The starting design is a 65-residue minibinder whose two helices lie against CtsR, a transcriptional repressor from Bacillota. All structures and binding effects here are computed, not measured.

Target: MSVMSNLANNIESYLKRLLDASPNAAIIIQRKELAARFQCVPSQINYVLSTRFTSERGFVVESRRGGGGYLQIRRIDLDRAKVSRLLEILREMPGESFSAQDADDFISRLMEARLVTRREGLLMKAVTVHDRGDGELFQSLRTLMLTRMLEVLLRES

Starting binder: QFPELTGYEVIPLFFTINYLEARIASLEEDPDPDEEDRAELERFKRQYEEDNRNLEAQLAARRAR

Folding the sequences together gives this model.
Amino acid sequence: MSVMSNLANNIESYLKRLLDASPNAAIIIQRKELAARFQCVPSQINYVLSTRFTSERGFVVESRRGGGGYLQIRRIDLDRAKVSRLLEILREMPGESFSAQDADDFISRLMEARLVTRREGLLMKAVTVHDRGDGELFQSLRTLMLTRMLEVLLRES
Amino acid sequence: QFPELTGYEVIPLFFTINYLEARIASLEEDPDPDEEDRAELERFKRQYEEDNRNLEAQLAARRAR
């Protein structure tokens, strides 16, 4: 395991824990304080932000000009309405499918928003996110399986 | 005219639209936006409108078989 990969994982985990604790899923932190905490340089922080906190994963990262390297990180959580809308769209577009990476990211967002439990999300990933069977058959089945699982898991409780 | 020949993916488009919606809402809640914030808001609004048109076009094309 590379030193940069381990460092990136630690920074990512720390920031995600702060986001989880934030009532509005947003945090403000100085880049240099973050670099000091992990004993790294600002370019390593920028690397983590650009690779792990992307808009595709539901994050907004902004630098504040007047604040000596202040960052604002915000998580855009899914909700039941957005997921229901996506399921409606997928029913109208039967040729559309999640890639393995998109499914992994989507399930992670469901877990972060607490729309599924951690156990449910890990099970969903085990079924739909794998390195084998990315042919047309498995791509079609991935979307069907996600849809069916979500119909059950998002039912009124 | 543009993306139908490439197998344009609807799922990433859906998430981009939701991202833009959240960014627009956040910028509109700012009581004291600066010039950069206002320019960013207009840029996101244009992209949001374009992406919604694209999504609706994809849905309409699919319904036509």

Helix 1 supplies most of the interface. Its I11, F14 and F15 meet a largely hydrophobic target surface that includes L86, I89, L90, F98 and F106. Further along, binder Y19 and R23 rest on target V60, with R23 also forming a salt bridge to target E62. From helix 2, L59 and R62 cover target M93, while binder E56 and R63 pair with target R85 and E92, respectively. Each step mutates the baseline, meaning the best design so far.

## Step 1: Y8→E

This mutation is expected to help, and it enters the baseline. On helix 1, the tyrosine only grazes target E96, and the glutamate only grazes target S97. Elsewhere, binder L59 shifts from target M93 to E92, and some helix 1 packing is lost. These contacts don't explain the gain.

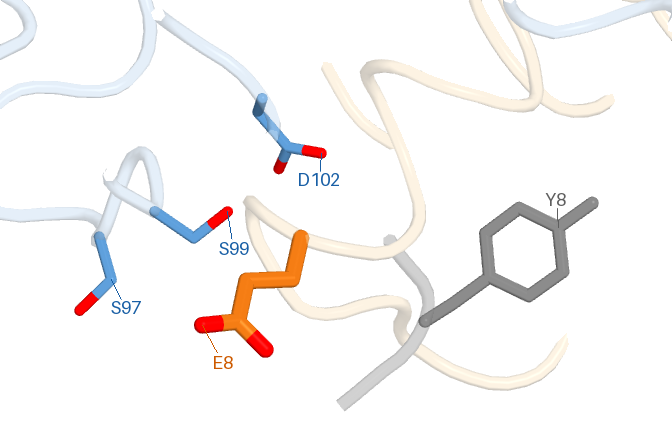
Y8→E near target S97, S99 and D102, with the old binder overlaid on the new pose, the old side chain gray, the new one orange and target residues blue. The close-ups each come from a single predicted structure, whose polar contacts are dashed; some don't hold up in repeat predictions, and the text doesn't count them.

## Step 2: R63→Y

Tyrosine at this helix 2 position is expected to hurt, so R63 stays. The arginine lies against target E92 and forms a salt bridge with it, whereas the tyrosine hydrogen bonds to target E88. That neutral contact probably can't repay the lost charge pair, and binder F14 also loses target I89.

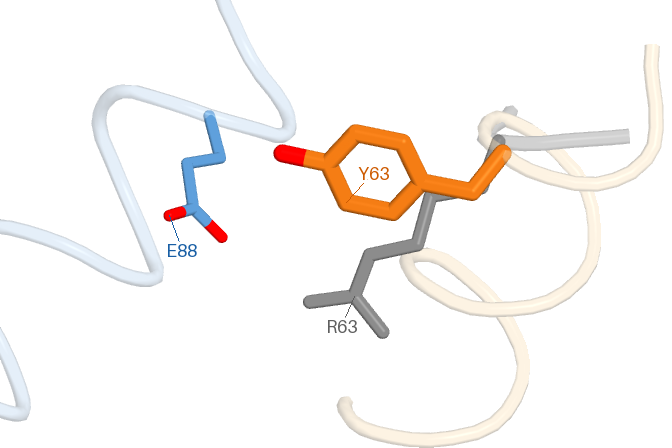
R63→Y beside target E88, with the old binder overlaid on the new pose.

## Step 3: F14→Q/R65→E

The pair is expected to hurt badly and is dropped. In the baseline, binder F14 sits among target K82, R85, L86 and I89, while the binder's terminal R65 has no lasting contact. The variant can't be placed reliably. A polar amide on that hydrophobic patch is the likelier cause, but neither mutation is tested alone.

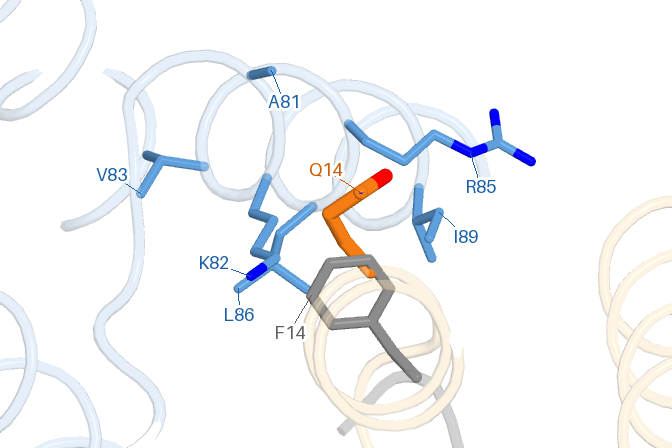
F14→Q among target K82, R85, L86 and I89, with the variant overlaid on the earlier pose.

## Step 4: I11→R/F14→M

Together these helix 1 mutations are expected to hurt a great deal, and the baseline stands. Binder I11 nestles against target L90 and F98; arginine instead reaches for target D102 and the S97 backbone. Methionine keeps target L86 and I89 but gives up K82 and R85. New polar contacts seem a poor trade for the lost packing, though the blame can't be divided.

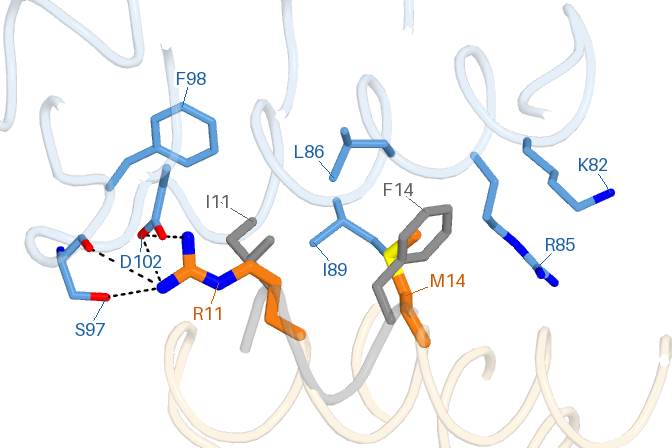
I11→R/F14→M with target L86, I89, S97, F98 and D102.

## Step 5: A22→K/R62→E

This combination is expected to hurt severely and is discarded. Binder A22 touches target I76, and binder R62 lies on target M93 while pairing with E96. No dependable pose emerges for the variant. Glutamate at 62 plausibly turns attraction to E96 into repulsion, and lysine brings a charge next to hydrophobic I76, so either could contribute.

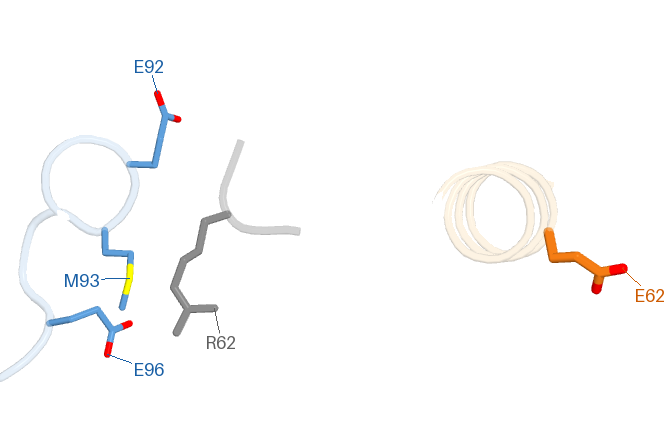
R62→E near target E92, M93 and E96, with the variant overlaid on the earlier pose.

## Step 6: Y19→T/R23→E

These two are expected to hurt, and neither is kept. Binder Y19 spans target S55 and V60, while the shorter threonine hydrogen bonds to the S55 backbone but misses V60. Glutamate at 23 still touches V60 but forfeits the salt bridge to target E62. Both reduced reach and reversed charge may matter.

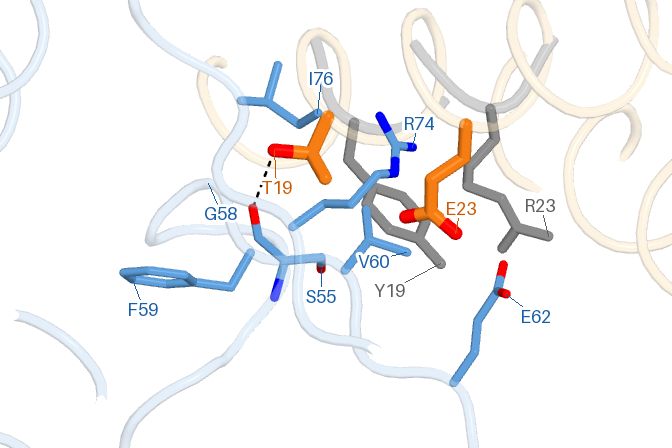
Y19→T/R23→E with target S55, V60, E62 and R74.

## Step 7: L59→V

Valine is expected to make little difference, so the baseline keeps leucine. Either side chain reaches from helix 2 to target I89 and E92, which suggests that a somewhat smaller hydrophobic residue covers this spot adequately.

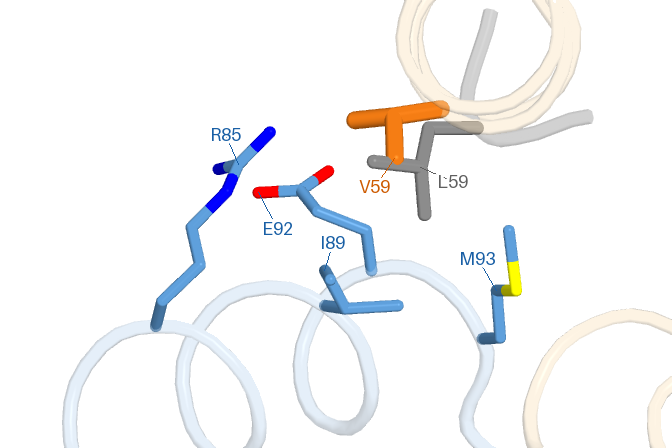
L59→V with target I89, E92 and M93.

## Step 8: R62→K

This swap is expected to hurt, and arginine remains. Lysine preserves the positive charge and the contact with target M93, but the salt bridge to target E96 disappears. Charge alone seems insufficient: arginine's longer reach and broad guanidinium group may be what let it serve both partners.

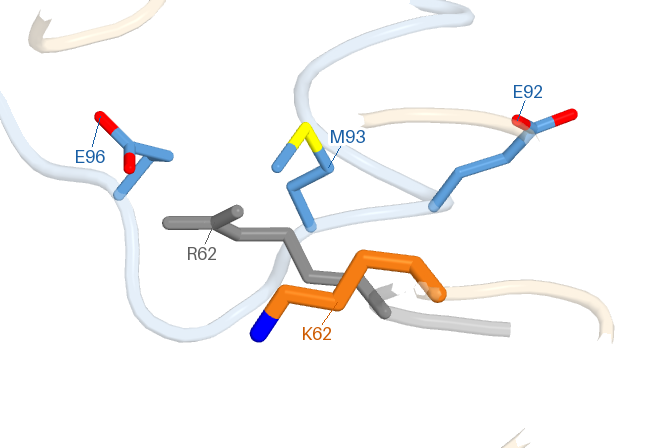
R62→K with target E92, M93 and E96.

## Step 9: R23→D/R62→H

Replacing both arginines is expected to hurt heavily, so both stay. In the baseline they pair with target E62 and E96, at opposite ends of the site. The variant's placement is too uncertain to read contacts from, but neither a negative aspartate nor a mostly neutral histidine is likely to sustain those salt bridges.

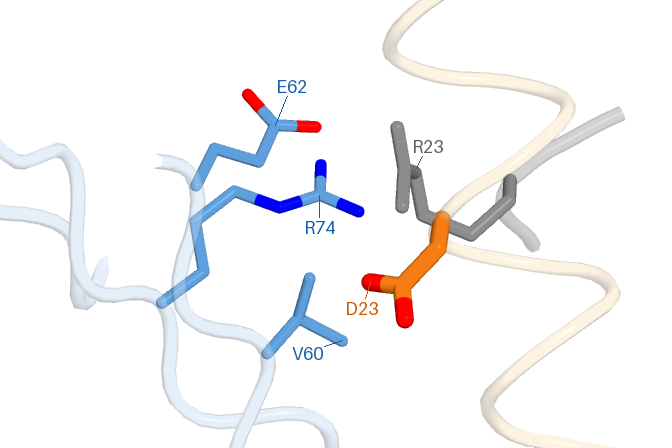
R23→D with target V60, E62 and R74.

## Step 10: R23→K/E56→I

The double mutation is expected to hurt and is set aside. Lysine at 23 keeps the salt bridge to target E62 but loses arginine's contact with target V60. On helix 2, isoleucine only brushes target R85, where binder E56 forms a salt bridge. This step alone can't tell the two losses apart.

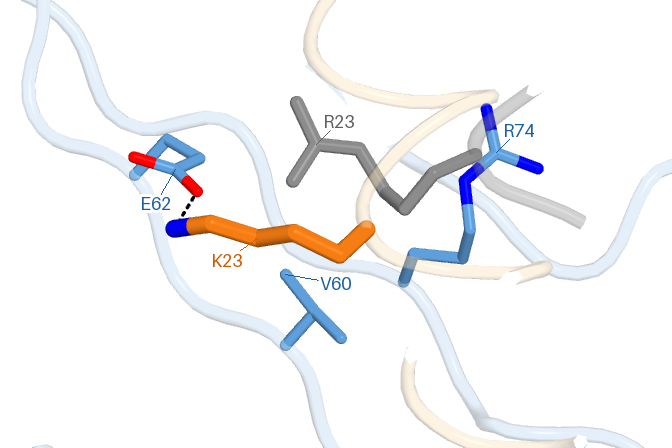
R23→K with target V60, E62 and R74.

## Step 11: I11→P

Proline here is expected to hurt sharply, and I11 is retained. The isoleucine fits against target L90 and F98, while the variant has no trustworthy pose. Proline offers less hydrophobic reach and lacks the backbone NH used in helical hydrogen bonding, so it may disturb both the packing and helix 1 itself.

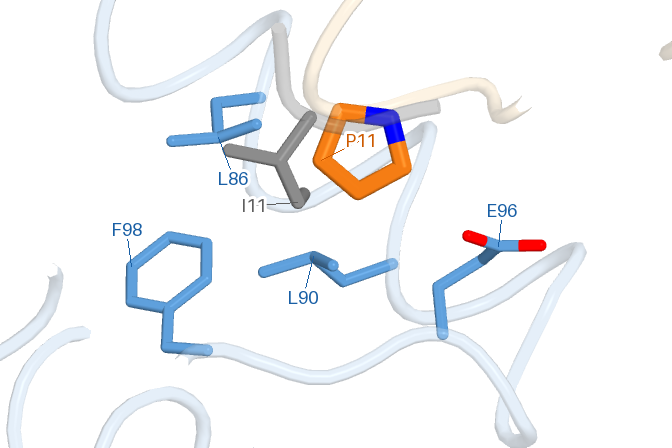
I11→P with target L86, L90 and F98.

## Step 12: P12→Q/F14→Y

This pair is expected to help and becomes the baseline. Binder P12 has no stable partner, whereas glutamine lies against target E56. Tyrosine preserves the ring's contacts with target R85, L86 and I89 and adds a hydrogen bond to the K82 backbone. Nearby, binder I11 moves from target L90 to M93.

The hydroxyl may anchor the ring without sacrificing its packing, and removing a proline may steady helix 1. Since the mutations arrive together, neither can claim the gain.

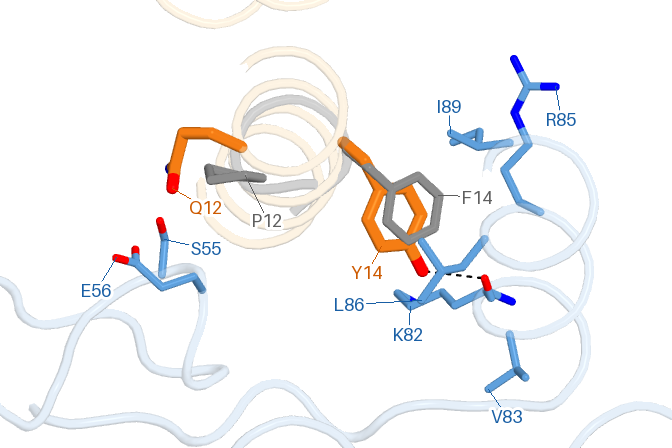
P12→Q/F14→Y with target E56, K82, R85, L86 and I89.

## Step 13: Q12→N/Y14→I

Changing the same positions again is expected to hurt, so Q12 and Y14 stay. Asparagine exchanges the contact with target E56 for a hydrogen bond to target R109. Isoleucine touches target K82, R85 and L86 but loses I89 and the backbone hydrogen bond. That fits a preference for an aromatic ring at 14, although position 12 may share responsibility.

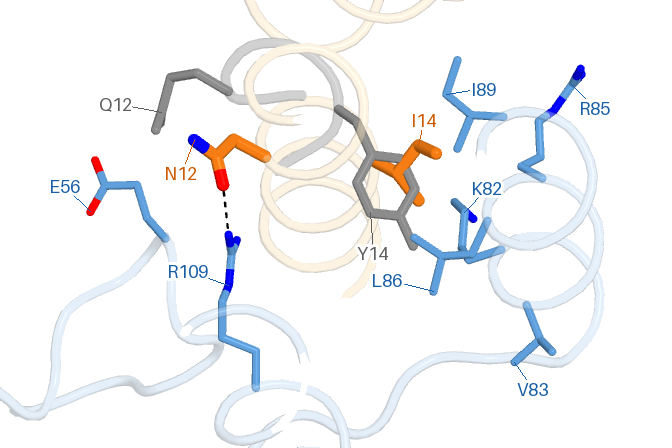
Q12→N/Y14→I with target E56, K82, I89 and R109.

## Step 14: E56→I

On its own, this mutation is expected to be roughly neutral, and it isn't adopted. Binder E56 pairs with target R85, while isoleucine finds no consistent partner, so that salt bridge looks dispensable. This points toward R23→K as the trouble in step 10, with the caveat that the baseline has since changed.

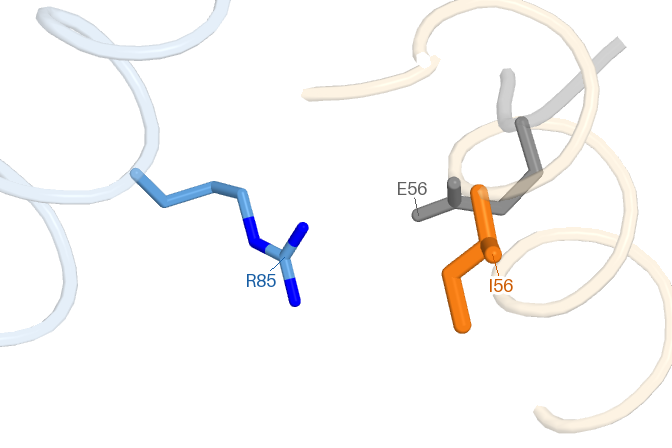
Binder E56→I beside target R85.

## Step 15: S26→Y

Little change is expected from this helix 1 mutation, and serine stays. It only skims target E62 and R74, whereas tyrosine lies along target Q72 and R74 and hydrogen bonds to Q72. The cost of stripping water from these polar groups may cancel the benefit of the added contact.

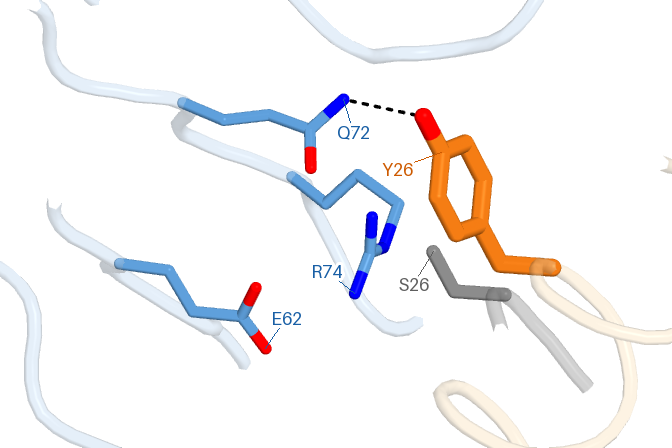
S26→Y with target E62, Q72 and R74.

## Step 16: E8→Y

Restoring the original tyrosine is expected to help, and the baseline takes it. Glutamate rests on target S97, but tyrosine now settles among target F98, D102, D105 and F106 and hydrogen bonds to the F106 backbone. Binder I11 also gains target L86, L90 and F106.

In the starting design this same tyrosine is hardly engaged, and replacing it is favored. With Q12 and Y14 present, helix 1 apparently sits in a way that lets the ring reach the target's aromatic patch.

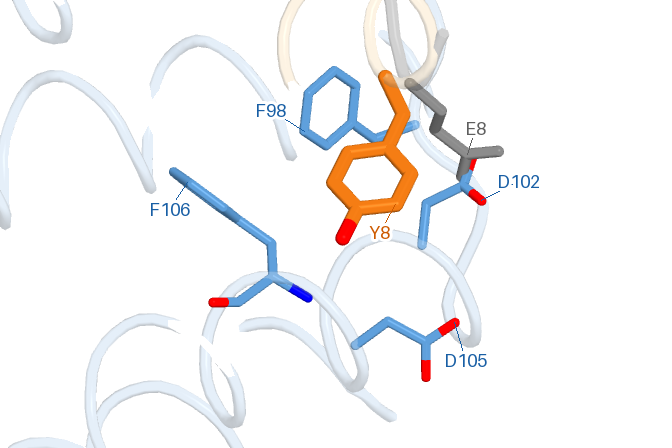
E8→Y among target F98, D102, D105 and F106, with the old binder overlaid on the new pose.

## Step 17: P33→L

This mutation is expected to neither help nor hurt, leaving the baseline unchanged. Proline, in the loop between the binder's helices, makes only glancing contact with target R65, and leucine makes none that persists. The position seems too peripheral for extra hydrophobic surface to count.

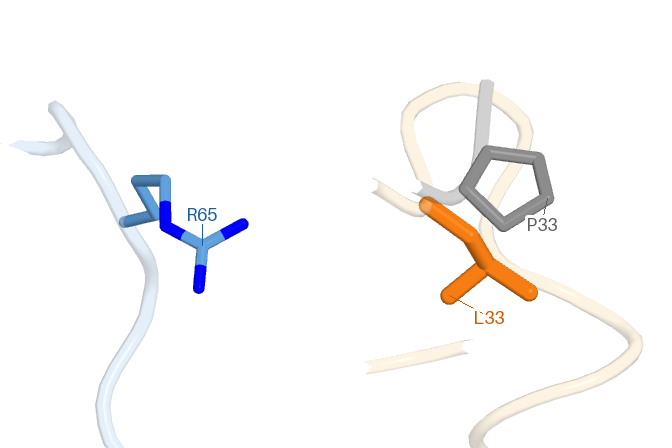
P33→L near target R65.

## Step 18: A22→I

Isoleucine is expected to leave binding about the same, so alanine is kept. Binder A22 sits at the fringe of target V60 and I76, and the larger side chain reaches both, along with target R74. There is evidently room for it, but the contacts don't show why filling that room brings no gain.

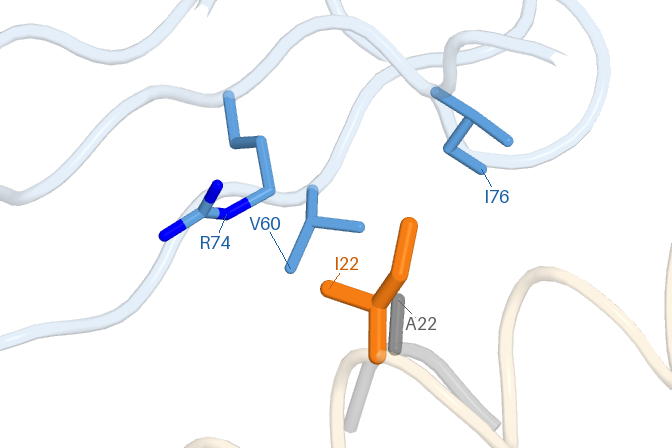
A22→I with target V60, R74 and I76.

## Step 19: R63→Y

Tried on the current baseline, this mutation is again expected to hurt, and R63 stays. The arginine's packing and salt bridge with target E92 give way to a faint touch from tyrosine. Seeing the same loss in two backgrounds strengthens the inference that this charge pair matters.

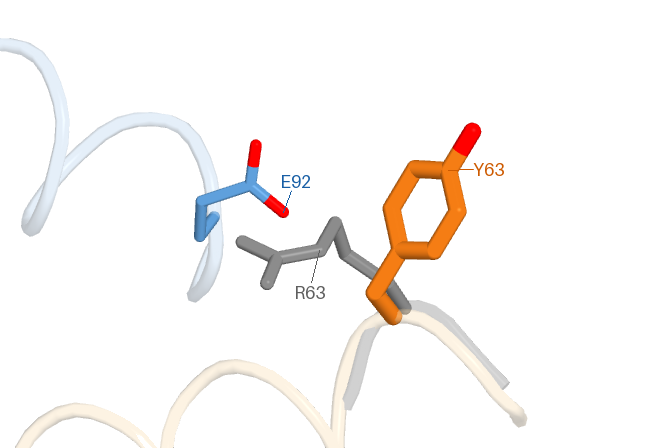
R63→Y beside target E92.

## The resulting design

The best design overall is the one from step 16: QFPELTGYEVIQLYFTINYLEARIASLEEDPDPDEEDRAELERFKRQYEEDNRNLEAQLAARRAR

It differs from the start only by P12→Q/F14→Y, since position 8 has returned to tyrosine. It is predicted to bind far better than the starting design, and its interface is modelled with confidence.

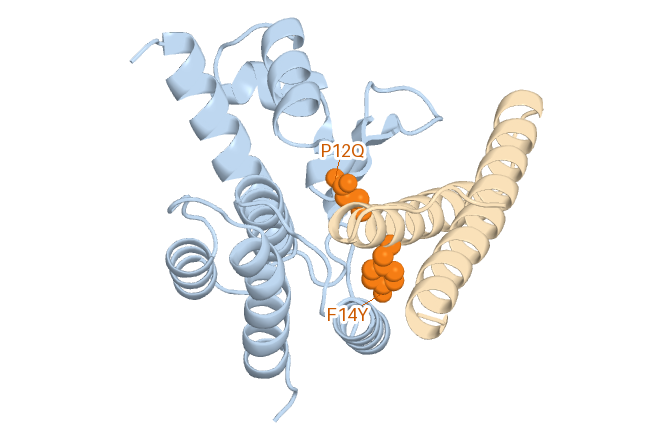
The whole final complex, with the target pale blue, the binder pale orange and the side chains changed by P12→Q/F14→Y as orange spheres.

The predictions favor a hydrophobic and aromatic core on binder helix 1. That means an aliphatic I11 against target L86, L90, M93 and F106, and a ring at 14 over target R85, L86 and I89, best seen as tyrosine alongside Q12. In that setting, tyrosine is also preferred at 8, facing target F98 and F106. Binder F15 and Y19 extend the packing, though neither is tested alone.

Around this core, they favor arginines at binder 23, 62 and 63, facing target E62, E96 and E92, respectively. Lysine falls short at 62 and probably at 23. Binder positions 22, 26, 33, 56 and 59 each tolerate a substitution without benefit, so added contact is not enough to improve a design. The changes to avoid are proline or charge at 11, loss of the ring at 14, and neutral or acidic replacements for those arginines, bearing in mind that several of these are seen only in paired mutations.